Target, an archaeal pyrroline-5-carboxylate reductase catalytic N-terminal domain-containing protein: MYKVAILGGTGDLGFGLALRLAMAGYDVFIGSRRREKAVEAAEKGLQILGGGGRLRGESNSDAAADADVIFFSIPFQGVGEIAADVAGRMKASSVAVSCIVPFGDESLTTSAAEFLKGLIPGDVAVVSALHTVSAERLARISEPVDTDTFIFGDVWEAKKRVAALLGDVDGLRPVDGGPLKNSRIGEQLVKILLSVNKRYRVRDAGIRVSGLGDDRVRRGWEL

Starting minibinder: MEFLYYYIWKDELSDEEVEELAEKAFEELLELIEDDDFDDAYYLVNKVLFFFVIFADFDELSEEQVEYVKELVKEFYALINYYLDQ

In silico complex, binder last:
Amino acid sequence: MYKVAILGGTGDLGFGLALRLAMAGYDVFIGSRRREKAVEAAEKGLQILGGGGRLRGESNSDAAADADVIFFSIPFQGVGEIAADVAGRMKASSVAVSCIVPFGDESLTTSAAEFLKGLIPGDVAVVSALHTVSAERLARISEPVDTDTFIFGDVWEAKKRVAALLGDVDGLRPVDGGPLKNSRIGEQLVKILLSVNKRYRVRDAGIRVSGLGDDRVRRGWEL
Amino acid sequence: MEFLYYYIWKDELSDEEVEELAEKAFEELLELIEDDDFDDAYYLVNKVLFFFVIFADFDELSEEQVEYVKELVKEFYALINYYLDQ
């Protein structure tokens, strides 16, 4: 069974992602600092899904121990504490996916994804994604997300696994964004979308790379 | 958290409005900490931070307001971390 953990899966982005991946047939574990809150969120999620799908709640460390892919959907200021909690439980074959945006830390000279990489076992590949994906669109499970997400990372096979996983979310298109260091740029794109949301009075702005057909993107991941 | 959406559509914030947001955020933060809900405590402060990043043009915030908010967010995270270590 292909298992997915979403650390901080009680937050807006993580919860929306959990719904979408459970709908796509993945075995999804919502993680929280408090198991009871994770269980509550999973129960709420199953209600939204009409009882279809595999969605469970656990502590962050228990969710991470069983997972093949582990999403870090948490505020940057909490990453150190959560990484310390889960690092010893992450299996070497897993992939960590940073959804983290490092606003509020002027001293950070790298991406949040690179910062996370320094906190977890060196043999766990790190991929960065989802920074430009609206939590509101994820939560509207009856509609396609209709948004691109860049995939950043230094381990091609890990990027392909994450792209395949995210490509099963209806209307979400994973686009290769290059090496992990490019995540610094990708993480900051959120500022533009937040400004667009304010300017146009919407909550769900996203990005699509124009000039890039779906077949070309799909075949690019096959190579 | 929802209280932020009442203000998001404004072109600028008065000092009184910034203080009101700060007070509402602090009250909610204390309730979350008291309930040991540290996930939502981090999410709340992160949303406050992102809210003010939206006004990051700083044409919509005075220099004094920016400094106030930077210090406020720093103090909120420090408070969370203090109680998380208990």

All structures and binding changes described here were predicted by a model rather than measured.

## Round 1: Asp85His

The starting design served as the first template. Its Asp85, in helix 4, had no steady contact with the target and was changed to histidine. Predicted affinity held level, and the template was kept. His85 found no lasting partner either, which probably explains the indifference.

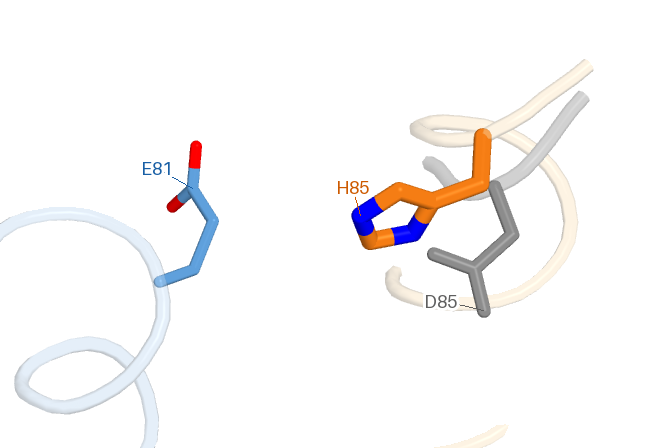
Asp85His near target Glu81, with the old side chain gray, the new one orange and target residues blue. Dashes in these pictures mark polar contacts in a single prediction; only those that persist from model to model count as bonds in the text.

## Round 2: Asp35Ile/Phe50Met/Val53Tyr

Binder Asp35 made a backbone hydrogen bond with target Arg34. In helix 3, Phe50 lay against target Val101, Phe103 and Leu194, and Val53 against Phe103 and Lys191. The triple change left predicted affinity about the same and was dropped. Ile35 only grazed Arg34, but Met50 and Tyr53 covered much the same surface as before, suggesting that this patch accepts varied hydrophobic shapes.

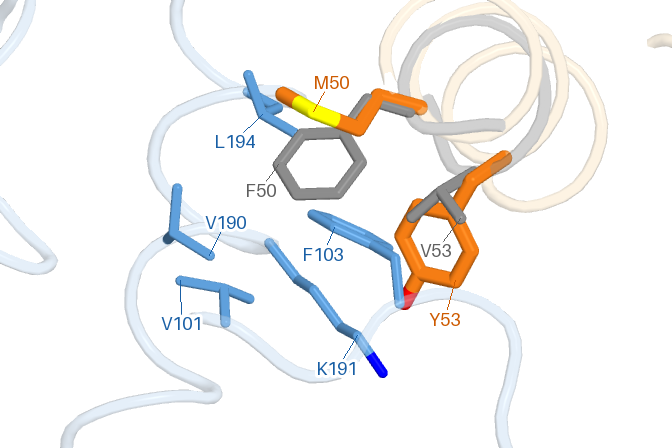
Phe50Met and Val53Tyr with target Val101, Phe103, Lys191 and Leu194.

## Round 3: Asp35Glu/Val53Met/Asp85His

These changes replaced the binder's aspartate bonded to target Arg34, its valine beside Phe103 and Lys191, and the unpartnered Asp85. Predicted affinity rose, making this the new template. Glu35 kept the backbone bond and reached target Lys37 for a salt bridge, His85 hydrogen-bonded to target Glu81, and Met53 had no stable contact. The added polar pairs may have helped, although Asp85His alone had made no difference.

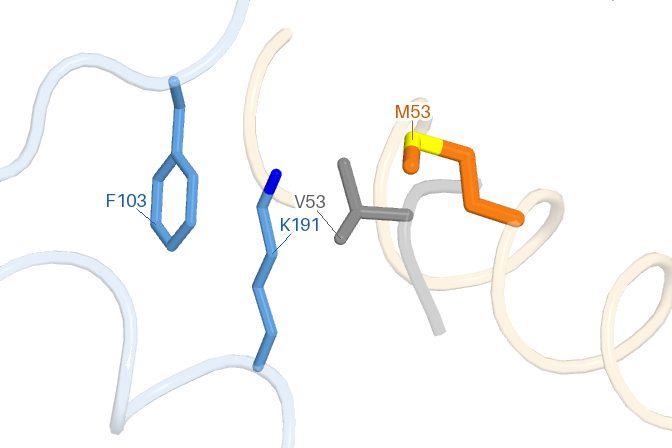
Val53Met beside target Phe103 and Lys191.

## Round 4: Glu60Met

Glu60, in a binder loop, formed a salt bridge with target Lys198. With methionine there, the design was about as likely to bind, by the model, and the template stood. Met60 rested against the same lysine, so nonpolar contact may have offset the lost charge pair.

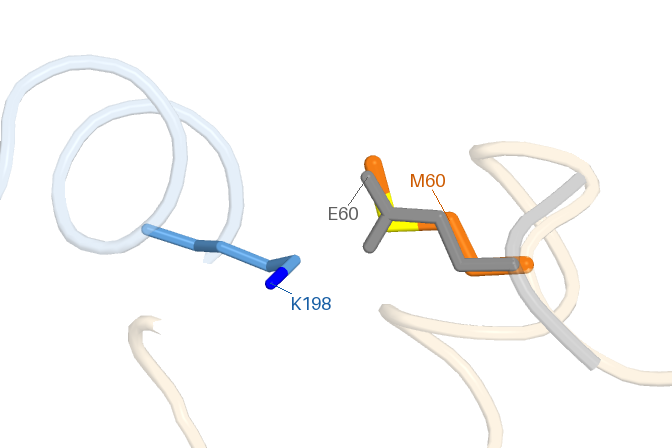
Glu60Met next to target Lys198.

## Round 5: Tyr5Pro/Ile8Arg/Asp39Ser

In helix 1, Tyr5 hydrogen-bonded to target Arg203, and Ile8 made a backbone hydrogen bond with Lys198. Binder Asp39 formed a salt bridge with target Arg33 and touched Pro75. Predicted affinity fell sharply, and the changes were discarded. The model could not place the binder reliably. Proline may have disrupted the helix, and serine lacks the charge to pair with Arg33, but neither effect was isolated.

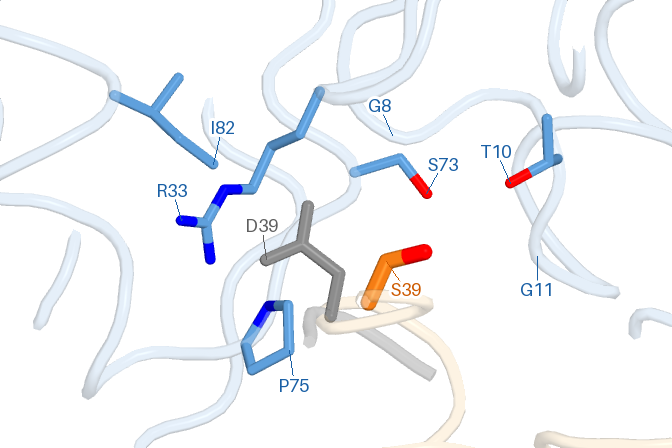
Asp39Ser among target Gly8, Thr10, Arg33 and Pro75.

## Round 6: Phe55Tyr

Binder Phe55 leaned on target Lys198. Adding a hydroxyl to its ring lowered predicted affinity, so phenylalanine stayed. Tyr55 still touched the lysine, but the backbone bond between binder Ile8 and Lys198 disappeared. The hydroxyl may have nudged the neighboring structure out of position.

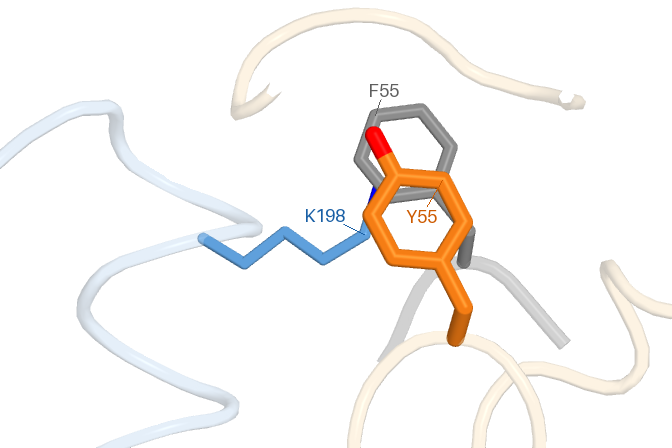
Phe55Tyr against target Lys198.

## Round 7: Phe50Ile

In the template, Phe50 contacted target Phe103, Lys191 and Leu194. Isoleucine made the design more likely to bind, by the model, and was carried forward. Ile50 retained Phe103 and Leu194, while binder Tyr43 gained contact with target Gly8. A more compact hydrophobic side chain perhaps let helix 3 settle better.

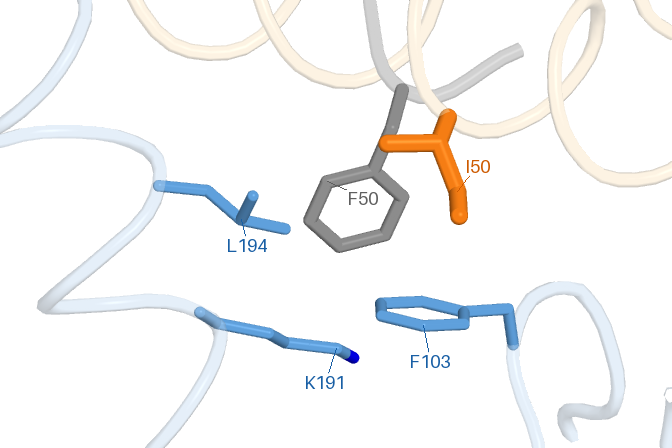
Phe50Ile with target Phe103, Lys191 and Leu194.

## Round 8: Tyr43Arg/Tyr77Leu/Leu84Val

Binder Tyr43 hydrogen-bonded to the backbone of target Gly8 and Ser73 and lay over Gly11 and Pro75. In helix 4, Tyr77 hydrogen-bonded to target Gln77, and Leu84 touched Glu81. Predicted affinity fell, and the template was retained.

Arg43 reproduced the tyrosine's contacts and Val84 still met Glu81, but Leu77 could not hydrogen-bond to Gln77. Binder Asp39 also lost its links to target Ser32 and Arg33, with binder Asp36 taking over the salt bridge. That rearrangement may have been costly.

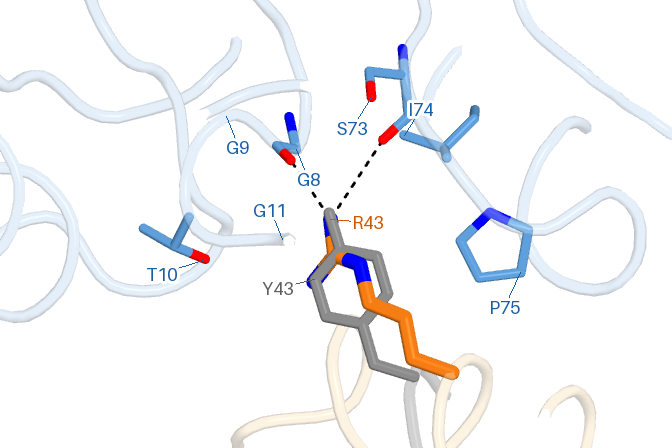
Tyr43Arg among target Gly8, Gly11, Ser73 and Pro75.

## Round 9: Tyr43Arg/Asn46Glu/Asn81Lys

Tyr43, lying along the target's glycine-rich loop, again became arginine. Binder Asn46 had touched target Pro75, while Asn81 had no consistent partner. This combination raised predicted affinity and became the template.

Arg43 hydrogen-bonded to target Thr10 and the Gly8 backbone, and Glu46 spanned Pro75 and Phe103. Lys81 replaced binder Tyr77 as the hydrogen-bond partner of target Gln77. Since Arg43 also appeared in round 8, the gain probably depended on the accompanying changes.

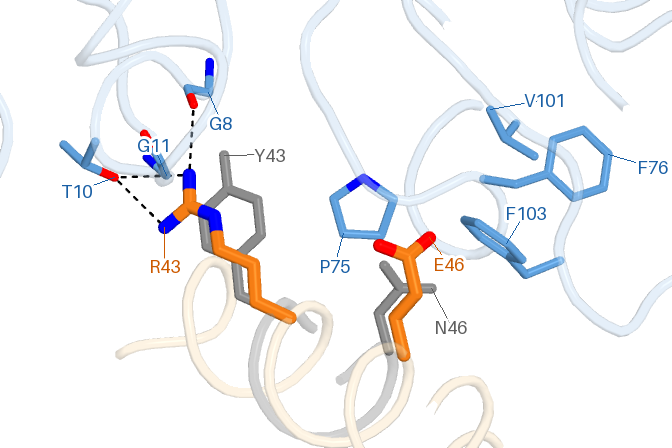
Tyr43Arg and Asn46Glu with target Gly8, Thr10, Pro75 and Phe103.

## Round 10: Glu46Asp

Binder Glu46, resting on target Pro75 and Phe103, was shortened by one methylene. By the model, the variant was less likely to bind, and glutamate was kept. Asp46 only brushed Pro75 and no longer reached Phe103, while binder Leu49 lost touch with target Gly104. With the charge unchanged, side-chain length seemed to be what mattered.

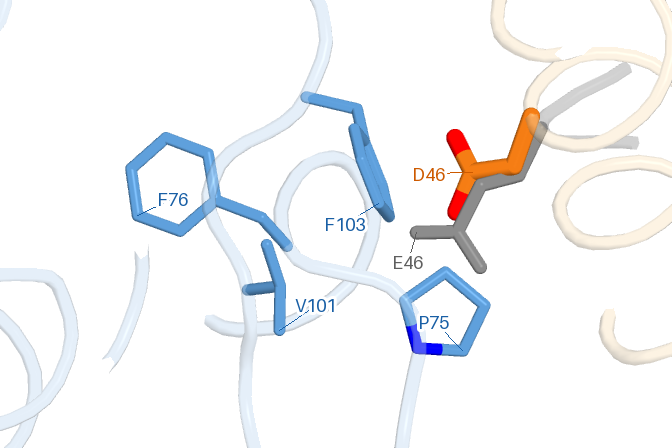
Glu46Asp near target Pro75 and Phe103.

## Round 11: Ile8Met/Asp39Phe/Glu46Arg

Binder Ile8 made its backbone bond with target Lys198, Asp39 engaged Ser32 and Arg33, and Glu46 covered Pro75 and Phe103. Predicted affinity dropped steeply, and none of the changes was kept. No dependable binding arrangement emerged. A bulky ring in Asp39's polar site and the charge reversal at binder position 46 were both plausible causes.

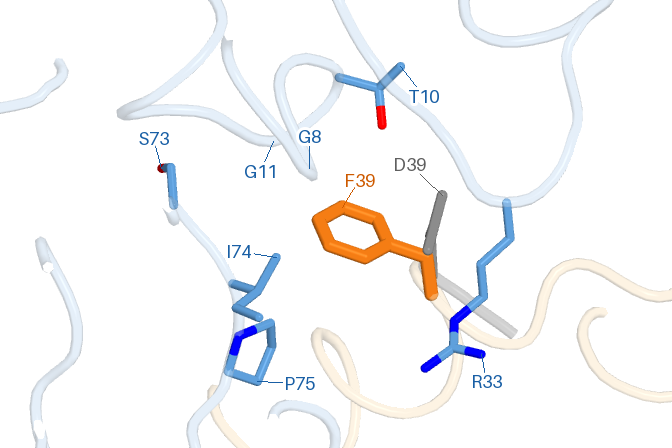
Asp39Phe, overlaid on the template's pose, with target Gly8, Thr10, Arg33 and Pro75.

## Round 12: Leu49Met

Leu49 in helix 3 sat against target Phe103 and Gly104. Methionine brought no appreciable change in predicted affinity, so leucine remained. Met49 touched the same residues, as might be expected of a similarly sized hydrophobic side chain.

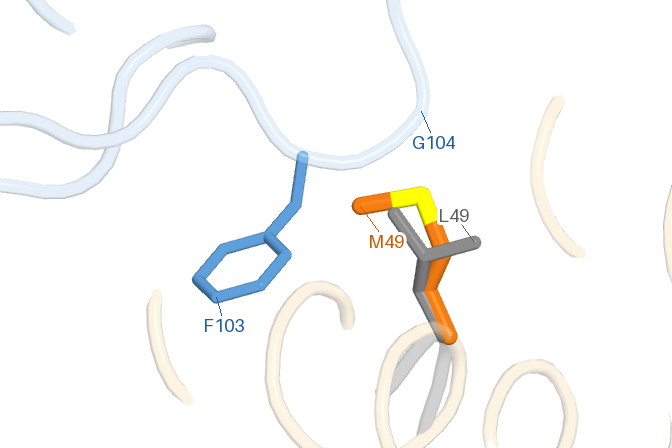
Leu49Met against target Phe103 and Gly104.

## Round 13: Asp39Asn/Tyr42His/Tyr77Phe

Binder Asp39 held target Ser32 and Arg33. Tyr42 lay across target Pro75, Gln77 and Gly78 and hydrogen-bonded to Glu81, while Tyr77 touched Gln77. The model rated this variant far less likely to bind, and it was set aside. Its position on the target was uncertain. Asparagine keeps aspartate's shape without its charge, which again pointed to the Arg33 salt bridge, though shrinking Tyr42 could also have been responsible.

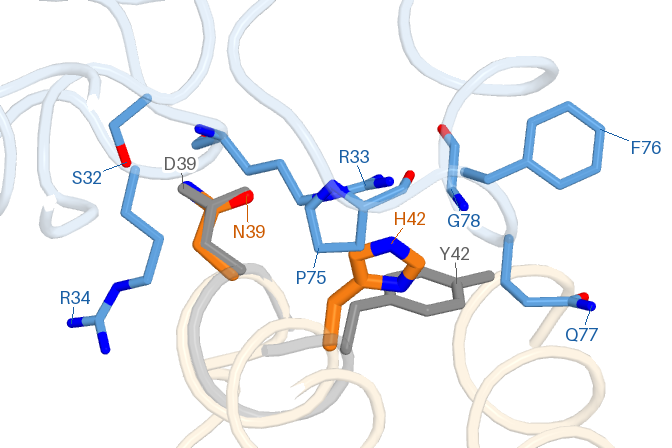
Tyr42His and Asp39Asn, overlaid on the template's pose, with target Ser32, Arg33, Pro75 and Gln77.

## Round 14: Ile50Asp/Glu60Tyr/Leu84Lys

Binder Ile50 nestled against target Phe103 and Leu194, Glu60 paired with Lys198, and Leu84 touched Glu81. A large fall in predicted affinity followed, leaving the template in place. The model found no trustworthy fit. Asp50 was the likeliest cause, because burying a charge against hydrophobic residues is costly, but it was not tested alone.

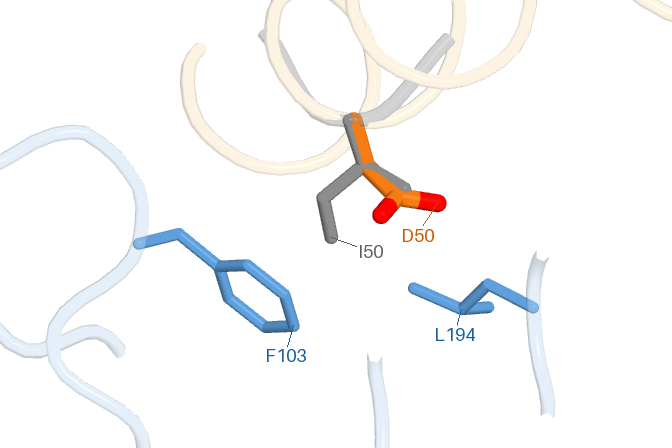
Ile50Asp, overlaid on the template's pose, beside target Phe103 and Leu194.

## Round 15: Trp9Gln/Leu49Glu/Phe58Tyr

Binder Trp9 lay against target Lys198 and Arg201, with a backbone bond to the latter. Leu49 touched target Phe103 and Gly104, and Phe58 met Ser195, Lys198 and Arg199. Predicted affinity scarcely moved, and the changes were not adopted. Gln9 hydrogen-bonded to Arg201, Glu49 still touched Phe103, and Tyr58 bonded to the Ser195 backbone. These polar links may have balanced the lost packing.

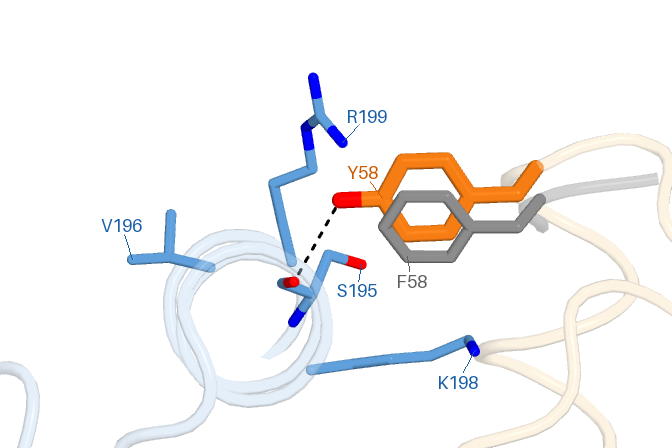
Phe58Tyr with target Ser195, Lys198 and Arg199.

## Round 16: Trp9Met/Leu84Val/His85Asn

Trp9, beside target Lys198 and Arg201, was changed along with binder Leu84 and His85, which both touched target Glu81. Predicted affinity was essentially unchanged, and the template stayed. Met9 kept the backbone bond with Arg201, Val84 still reached Glu81, and Asn85 had no steady partner. These positions appeared fairly tolerant.

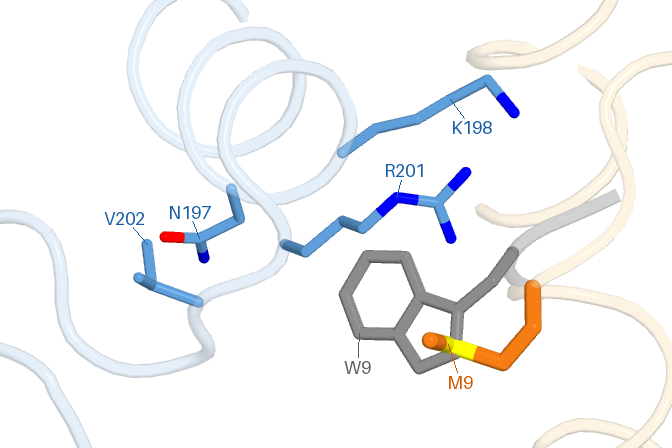
Trp9Met near target Lys198 and Arg201.

## What the target wants

The best design came from round 9 and carried Asp35Glu/Tyr43Arg/Asn46Glu/Phe50Ile/Val53Met/Asn81Lys/Asp85His. Its predicted affinity was far above that of the start, and its interface was modelled with confidence.

Final sequence: MEFLYYYIWKDELSDEEVEELAEKAFEELLELIEEDDFDDAYRLVEKVLIFFMIFADFDELSEEQVEYVKELVKEFYALIKYYLHQ

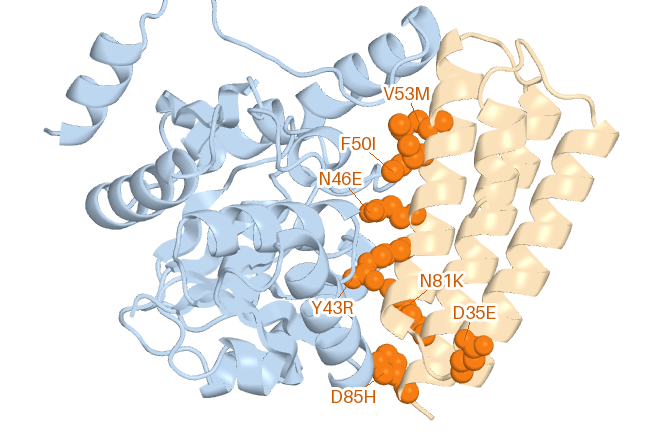
The whole final complex, with the target pale blue, the binder pale orange and side chains that differ from the start as orange spheres.

The predictions favor an interface carried by binder helix 3. Single changes support a compact hydrophobic residue at position 50, facing target Phe103 and Leu194, and glutamate over aspartate at 46, to span Pro75 and Phe103. Combined changes suggest keeping Asp39 against target Arg33 and Tyr42 over Pro75. Position 43 suits a large hydrogen-bond donor along the glycine-rich loop, and the best design also bonds Lys81 to target Gln77. Binder positions 9, 49, 53 and 85 appear more forgiving.

The predictions argue against tyrosine at binder position 55 and, less directly, against a charge at 50 or proline in helix 1. Every variant that replaced Asp39 was predicted to bind far worse, although each carried other changes too.